Engineer: The target is a GLPGLI family protein from Bacteroidales, possibly a single domain of it. The binder is a nanobody, numbered sequentially along its chain.
Target: MQRDTVRRMATETDSMILRIGASASQFFSRHTFYYDSLWNDPDGRATAEALTLETFRTRDHSKEPRVGTTYDYLYKNYPAGRVTTTNEQFHVACRYDEATPSISWVMADSIRTILGHPCRMATADFRGRHWTAWFATDIPVSDGPWKLGGLPGLILEAYDRGDDYRYTAVRIVESGLDPVTFYCFDGKPFFDTDRRTFLRSQRAFLSGQGNVYDIELIRAIVQSGRRKTYMQREAHRLLFDPLERDY
Starting nanobody: EVQLQASGGGFVQPGGSLRLSCAASGYTISYFDMGWFRQAPGKEREFVSAISNGVGGYTYYADSVKGRFTISRDNSKNTVYLQMNSLRAEDTATYYCAPAFGRGFLRSVENYPYWGQGTQVTVSS

The predicted pose of the binder on its target:
Amino acid sequence: MQRDTVRRMATETDSMILRIGASASQFFSRHTFYYDSLWNDPDGRATAEALTLETFRTRDHSKEPRVGTTYDYLYKNYPAGRVTTTNEQFHVACRYDEATPSISWVMADSIRTILGHPCRMATADFRGRHWTAWFATDIPVSDGPWKLGGLPGLILEAYDRGDDYRYTAVRIVESGLDPVTFYCFDGKPFFDTDRRTFLRSQRAFLSGQGNVYDIELIRAIVQSGRRKTYMQREAHRLLFDPLERDY
Amino acid sequence: EVQLQASGGGFVQPGGSLRLSCAASGYTISYFDMGWFRQAPGKEREFVSAISNGVGGYTYYADSVKGRFTISRDNSKNTVYLQMNSLRAEDTATYYCAPAFGRGFLRSVENYPYWGQGTQVTVSS
Repeated sequence: MQRDTVRRMATETDSMILRIGASASQFFSRHTFYYDSLWNDPDGRATAEALTLETFRTRDHSKEPRVGTTYDYLYKNYPAGRVTTTNEQFHVACRYDEATPSISWVMADSIRTILGHPCRMATADFRGRHWTAWFATDIPVSDGPWKLGGLPGLILEAYDRGDDYRYTAVRIVESGLDPVTFYCFDGKPFFDTDRRTFLRSQRAFLSGQGNVYDIELIRAIVQSGRRKTYMQREAHRLLFDPLERDY
Repeated sequence: EVQLQASGGGFVQPGGSLRLSCAASGYTISYFDMGWFRQAPGKEREFVSAISNGVGGYTYYADSVKGRFTISRDNSKNTVYLQMNSLRAEDTATYYCAPAFGRGFLRSVENYPYWGQGTQVTVSS
């Protein structure tokens, strides 16, 4: 089962994929996947370089290949009982895993039809945000966008109280699907870390505050001051109020 | 502490060959794409070659060096190499290696935020 999902952030919208297999699921940006696939294939790289050079020639950046709103690839129940995240935002392919989150949902009686499915409302506090989720009672798959899940049905819509993040399912596809695949673009090695270390490094990188990683090279770049120019470009694409707040 | 030490430069006659090495310490090159750039006096640094950190080992060359230069890496020695054959006077420059921090467009100097010391290559008759 694949669910095509629109992710909305304060100033940006993205096209997300939730792909559900027999034992695991994956959640990622369609745009980030296209970007990573293009740049990590010899023919695709030539195409991407040509598009980038044409952008300089025409001064029209609308055709330039760009990542989506996130560099994250999530793999749920992979390995069993865990959620694995990969991210190449810092030009190093980082990986961490965590125990599958236990989200304490409060069920409500509210009913809504989404994509022709009867959905029930539930709410929870998770990772520093108050979430409202609508799950399809006729789809017995305990899954959802991002790290959300643990309801007796597939989450088709979720948003936080401030509407800073909103996930809306726009299509469900049940046949002709690619399998859940752990993506390792060009076999690149992962720098293994943990959730808290990664999130703190990401915030420091995006906010211009403090050290980013235990990788000495990234620390040296922060100290040299070159990060300021790179961070200003990245900041236009990402919020300083990240999705997770409990780190 | 992070260091990038380029070496193997020298004086050579046109048509000759040199092999440059770039040994990294304080970080692991296997996590990074690596590039070679060069800078002649009074000119901007220009792209020479790059090599990906993936198992495909994809290589990239400036048009001016294609067919004459070969980039390679040995992750077990934490070292990148540039084999330079059929050298020309216009190849005279200081050569630098650097890890890439730019996804995709490895030819842009803006994707290489950290530089070690270079090695001088002089091609003269």
Where does it sit?

Analyst: Across several target helices and loops, including the hydrophobic V92, L217 and I221 and the charged R45 and D186. All structures and outcomes here are model predictions, not measurements.

Engineer: The first step is F32->W + F105->Y + Y114->W. In CDR1, F32 rests on the target's V92 and L217. In CDR3, F105 meets the target's W39, E49, T52 and L53, and Y114 its L217 and A220. Does the modelled complex tighten or loosen?

Analyst: It tightens, making this the working design. On the target, W32 adds H91 and D214, W114 adds I221, and Y105 trades L53 for F56. Larger rings probably cover more surface, though no mutation can be credited alone.

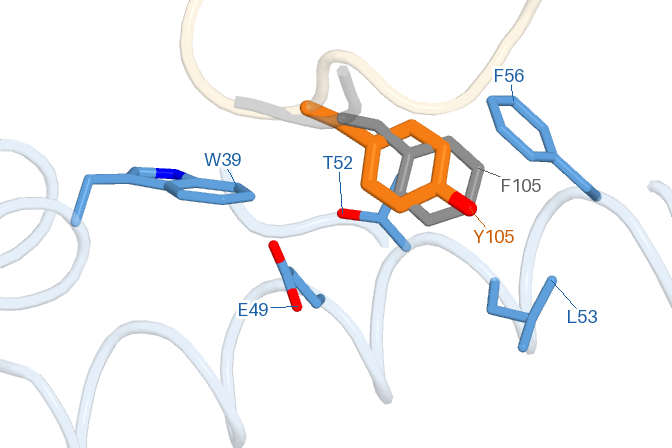
F105->Y near target W39, E49, T52, L53 and F56, with the old side chain gray, the new one orange and target residues blue. In every panel, a dashed line is a polar contact in that particular model; the text goes by what most predictions agree on, which may be fewer bonds.

Engineer: Next is G56->R + G102->S. The backbone of G56, in CDR2, hydrogen-bonds to target D186, while G102 in CDR3 grazes target H91. Would you expect a looser hold?

Analyst: No, the predicted hold tightens, and both carry forward. R56 keeps the backbone bond and leans on D186. S102 hydrogen-bonds to the target's R45, E88 and H91, which may anchor CDR3, although binder Y60 loses its bond to R45.

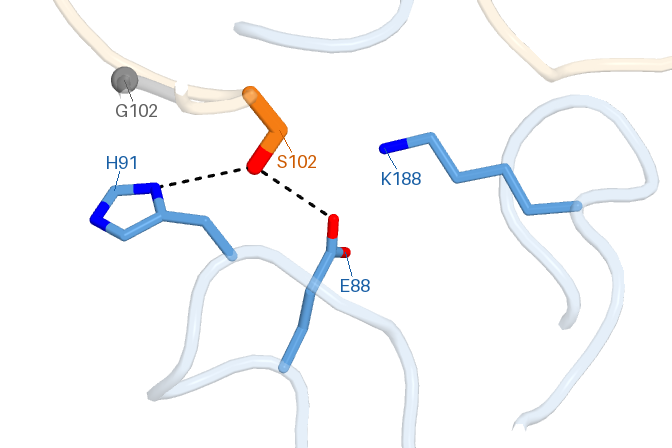
G102->S near target E88, H91 and K188, with the old binder overlaid on the new pose.

Engineer: Consider S52->Y + G104->R + S108->D + V109->P. S52 in CDR2 brushes target D186. In CDR3, G104's backbone bonds to target R45, and the other two have no steady partner. Can I order this without losing binding?

Analyst: Yes, predicted binding improves, so this becomes the working design. Y52 hydrogen-bonds to the target's R45 and W39 backbone. R104 lies against W39 and forms a salt bridge with target E64, D108 forms one with target R233, and P109 has no lasting contact. Complementary charges and hydrogen bonds plausibly share the credit.

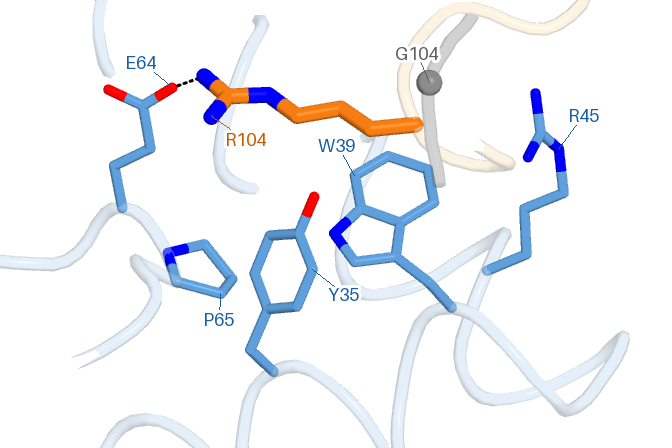
G104->R near target Y35, W39, R45, E64 and P65.

Engineer: What about S102->G + D108->F? S102 now only skims the target's Y35, H91 and E234, while D108 pairs with R233. Is the computed complex tighter or looser?

Analyst: Much looser, so the working design stands. The pose shifts, G102 hardly reaches H91, and F108 settles on target F56. Hydrophobic packing may be poor compensation for the salt bridge, but the more flexible glycine could also contribute.

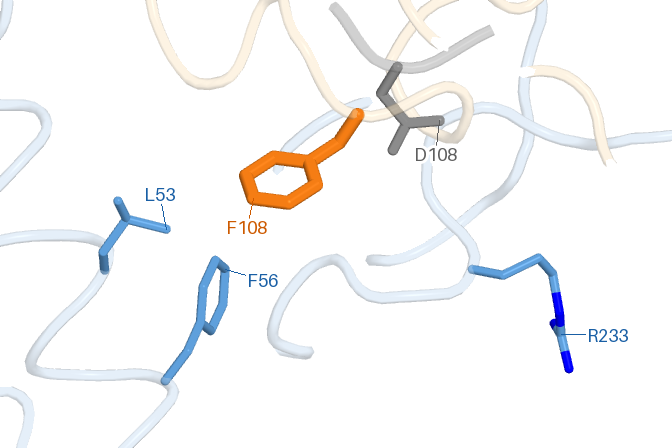
D108->F near target L53, F56 and R233.

Engineer: Take Y31->Q + Y52->F + S102->T. Y31 in CDR1 covers the target's V92, P189, F190 and F191. Y52 bonds to W39 and R45, and S102 makes only light contact. Should the hold weaken?

Analyst: Yes, sharply in the prediction, and none is kept. T102 finds target Y230, but Q31 and F52 scarcely engage their neighbours. Glutamine lacks a ring for that hydrophobic patch and phenylalanine lacks the hydrogen-bonding hydroxyl, so either could be responsible.

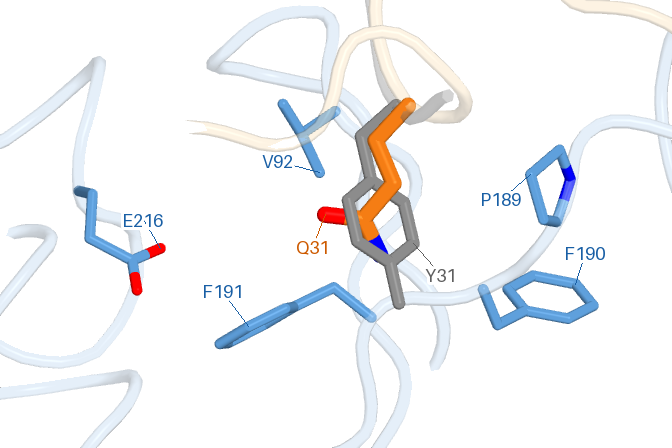
Y31->Q near target V92, P189, F190, F191 and E216.

Engineer: Now G26->K + N53->V + G54->L + L106->V. G26 in CDR1 grazes target E216. In CDR2, N53 rests on target K188 and G54's backbone bonds to D186. L106 in CDR3 lies on target R45. Is that safe to order?

Analyst: No, predicted binding falls steeply, and we keep the working design. The variant cannot be placed reliably, so its contacts offer no explanation. Leucine might crowd the backbone's close approach to D186, but that is a guess.

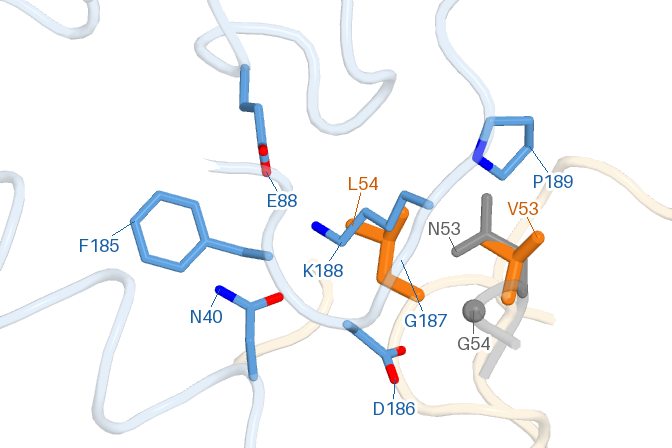
G54->L + N53->V overlaid on the earlier pose, near target N40, E88 and F185 through P189.

Engineer: And R104->F alone? The arginine lies against target W39 and pairs with E64. Which way does the modelled complex go?

Analyst: It loosens greatly, so arginine stays. F104 still meets W39 but cannot form the salt bridge. Binder Y52 and G54 also lose their bonds to the target's W39 and D186. Packing on W39 seems insufficient without the positive charge.

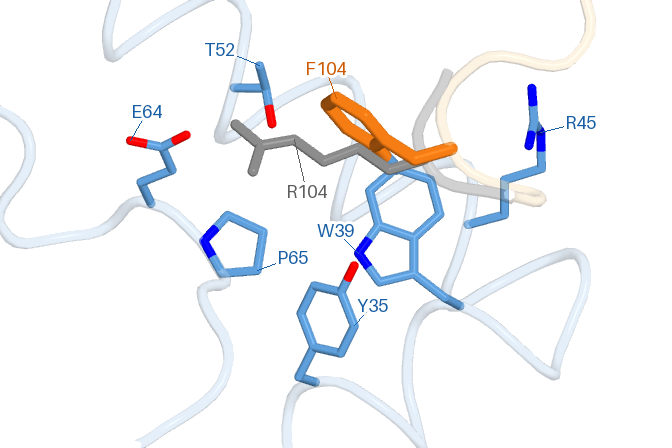
R104->F near target Y35, W39, R45, T52, E64 and P65.

Engineer: Then N53->Y + D108->L, where N53 touches target K188 and D108 pairs with target R233. Do you expect these to loosen the hold?

Analyst: Yes, the predicted loss is large, and both are dropped. No trustworthy pose emerges. Leucine cannot pair with R233 and tyrosine may be too bulky beside K188, but their effects cannot be separated.

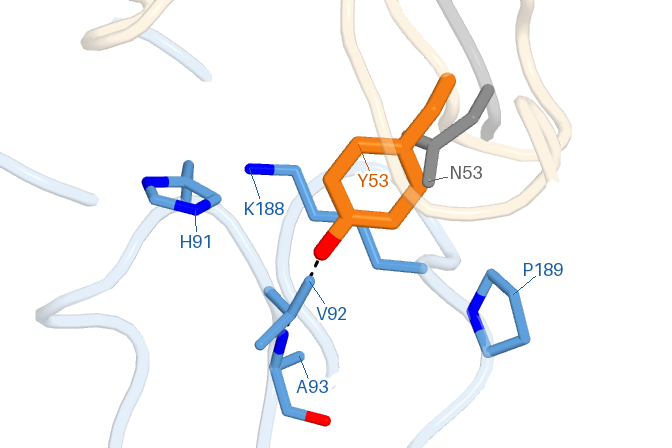
N53->Y near target H91, V92, A93, K188 and P189.

Engineer: How about Y27->R + S102->V + Y105->F? Y27 in CDR1 rests on target E216, S102 skims the area around H91, and Y105 now lies on R233. Can I order it without worry?

Analyst: No, computed binding is far weaker, so nothing changes. R27 gains a salt bridge with target D214, but V102 and F105 have no steady contact, and the binder's backbone bonds to E216, D186 and H91 disappear. The new charge pair apparently cannot offset those losses.

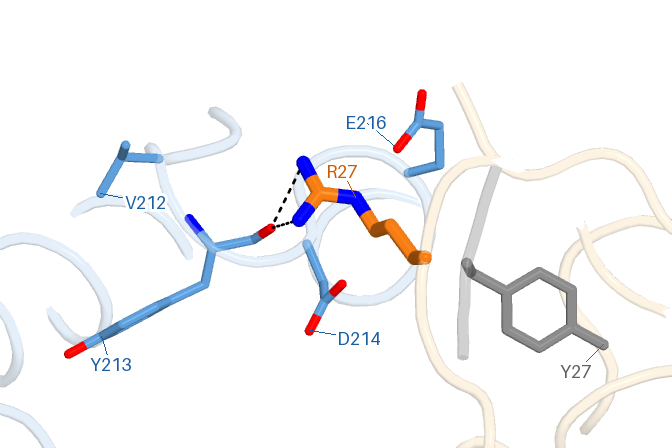
Y27->R near target V212, Y213, D214 and E216.

Engineer: Next, Y58->P + E110->Y. Y58 in CDR2 sits against the target's P42 and D186, and E110 in CDR3 forms a salt bridge with its R226. Does the model tighten or loosen the complex?

Analyst: It loosens it severely, and the working design remains. The pose is too uncertain to read. Proline removes the aromatic ring and may distort the backbone, while tyrosine removes the charge, so both are suspects.

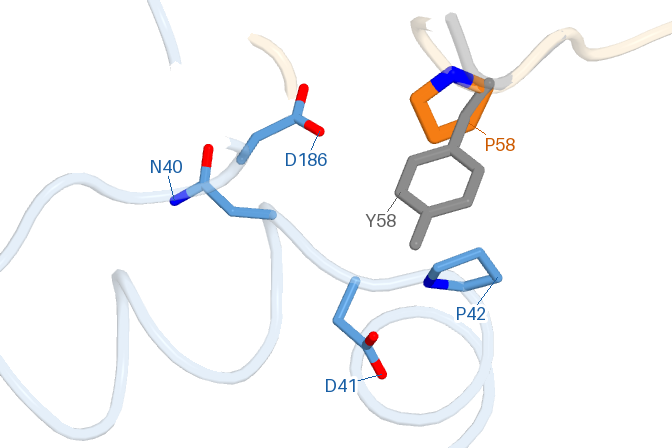
Y58->P overlaid on the earlier pose, near target N40, D41, P42 and D186.

Engineer: Consider Y31->L + R56->H + Y58->H + D108->S. On the target, Y31 covers the patch around P189, R56 now just brushes D186, Y58 meets P42 and D186, and D108 pairs with R233. Would the hold slacken?

Analyst: Yes, drastically in the model, so none carries forward. Without a dependable pose, I can only suggest that losing the tyrosine packing and the salt bridge together costs too much.

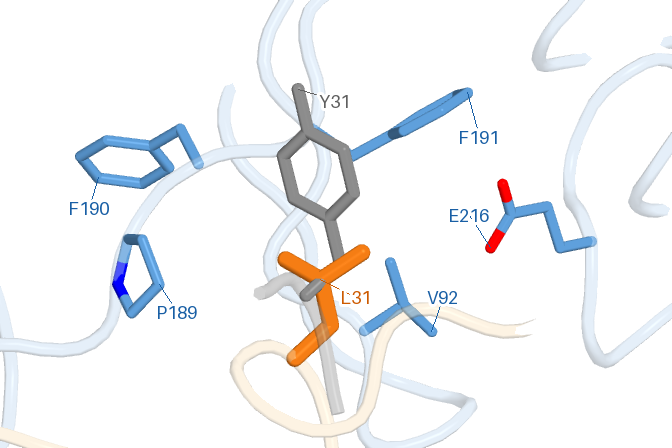
Y31->L near target V92, P189, F190, F191 and E216.

Engineer: What of Y31->H + Y52->T? Y31 spans the target's V92 and P189 through F191, and Y52 bonds to its W39 and R45. Could I order these and keep binding?

Analyst: No, predicted binding drops, and both tyrosines stay. H31 retains most of the patch but misses F190. The binder's T52 merely grazes target D186, probably being too short to reach tyrosine's partners.

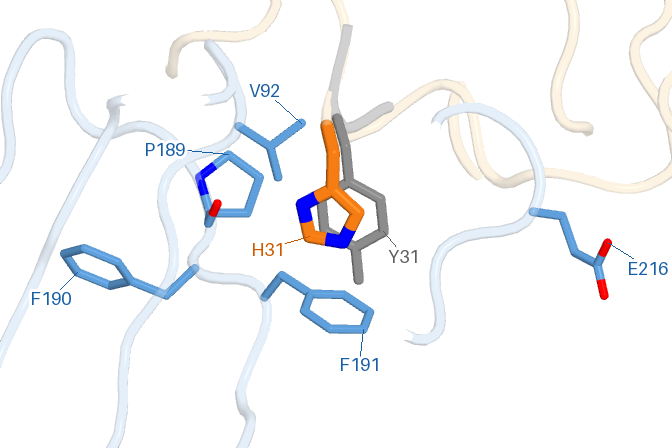
Y31->H near target V92, P189, F190, F191 and E216.

Engineer: Now T28->N, in CDR1, where threonine's backbone hydrogen-bonds to target E216. Is the modelled complex tighter or looser?

Analyst: Tighter, and this becomes the working design. N28 has no steady contact, and binder E110 loses its salt bridge with R226. However, binder V2 and Y27 settle on target L217, and W32 reaches I218. Better hydrophobic seating might explain it, but those contacts also appear in weaker variants, so the cause is uncertain.

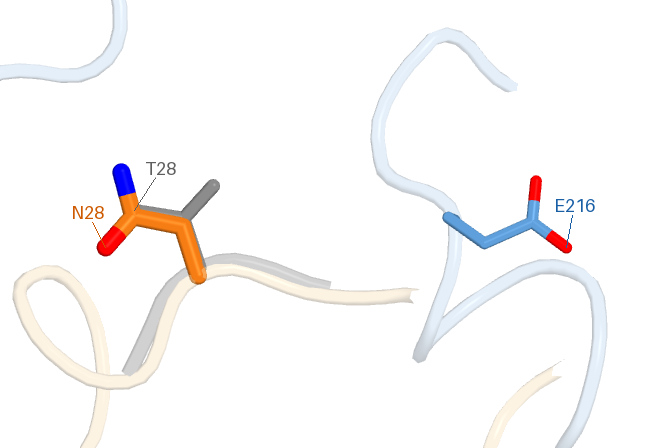
T28->N near target E216.

Engineer: Take G54->F + Y105->F + D108->E. G54's backbone bonds to target D186, while Y105 and D108 both engage target R233. Would you expect the grip to loosen?

Analyst: Yes, the predicted drop is large, so all are discarded. There is no credible pose to inspect. Glutamate preserves the charge, but its extra length, the missing hydroxyl at 105 or the bulk at 54 could each matter.

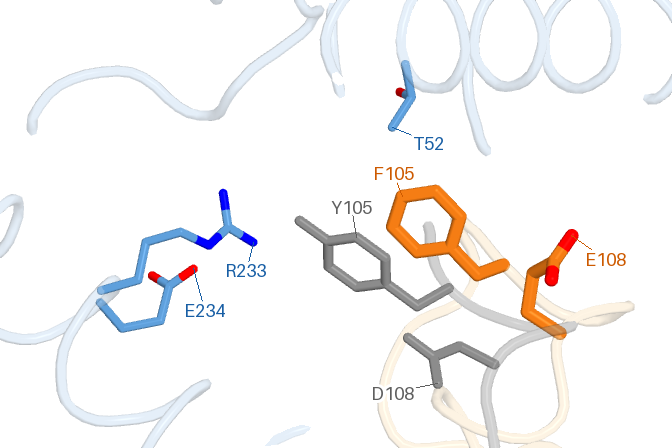
Y105->F + D108->E near target T52, R233 and E234.

Engineer: And W32->Y? The tryptophan rests on the target's V92, L217 and I218. Can I order that without losing binding?

Analyst: Yes, predicted binding holds about steady, though the working design keeps tryptophan. Y32 retains V92 and L217 but gives up I218, while binder P113 picks up L217. Either ring seems adequate here.

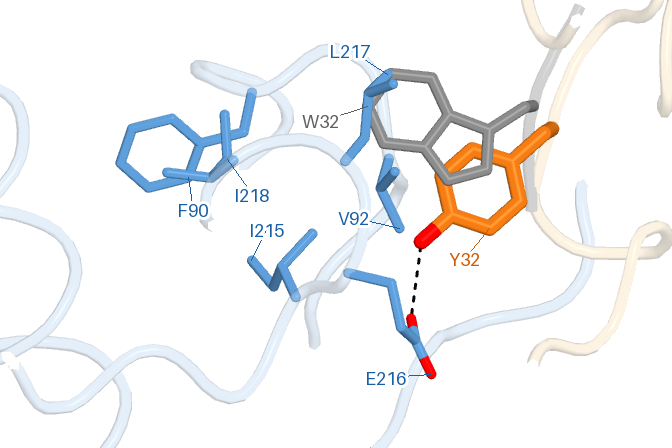
W32->Y near target F90, V92 and I215 through I218.

Engineer: Which design is best overall?

Analyst: The one reached with T28->N, which is predicted to bind far better than the start and has a confidently modelled interface.
Final nanobody: EVQLQASGGGFVQPGGSLRLSCAASGYNISYWDMGWFRQAPGKEREFVSAIYNGVRGYTYYADSVKGRFTISRDNSKNTVYLQMNSLRAEDTATYYCAPAFSRRYLRDPENYPWWGQGTQVTVSS

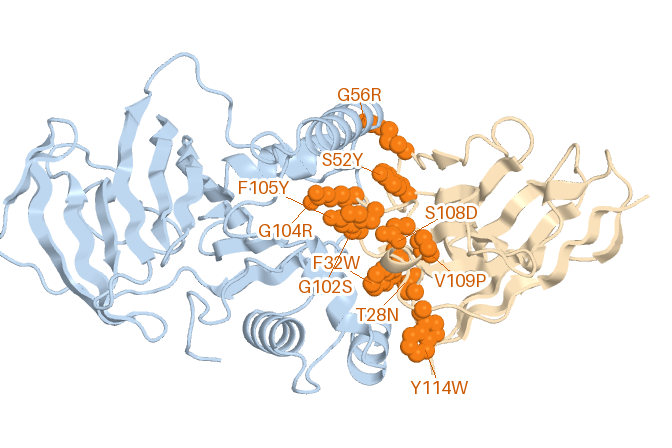
The final complex, with the target pale blue, the binder pale orange and side chains that differ from the start as orange spheres.

Engineer: What does this target want from a binder?

Analyst: The predictions favor aromatic rings on its hydrophobic surfaces: binder Y31 over target V92 and P189 through F191, W32 or tyrosine beside L217, W114 on L217 and A220, and F101, never varied, among H91, F205, I218, I221 and Y230.

The polar surfaces favor matched partners. The clearest case is binder R104, which both lies on target W39 and pairs with E64. Evidence from combined mutations also supports D108 opposite target R233, Y52 bonding to W39 and R45, and G54 and Y58 beside D186. Asparagine is preferred to threonine at binder position 28.

The predictions argue against phenylalanine at 104. Less certainly, because other mutations accompanied them, avoid bulk at 54, hydrophobic residues at 108, and replacing N53, S102 or the tyrosines at 31, 52 and 58.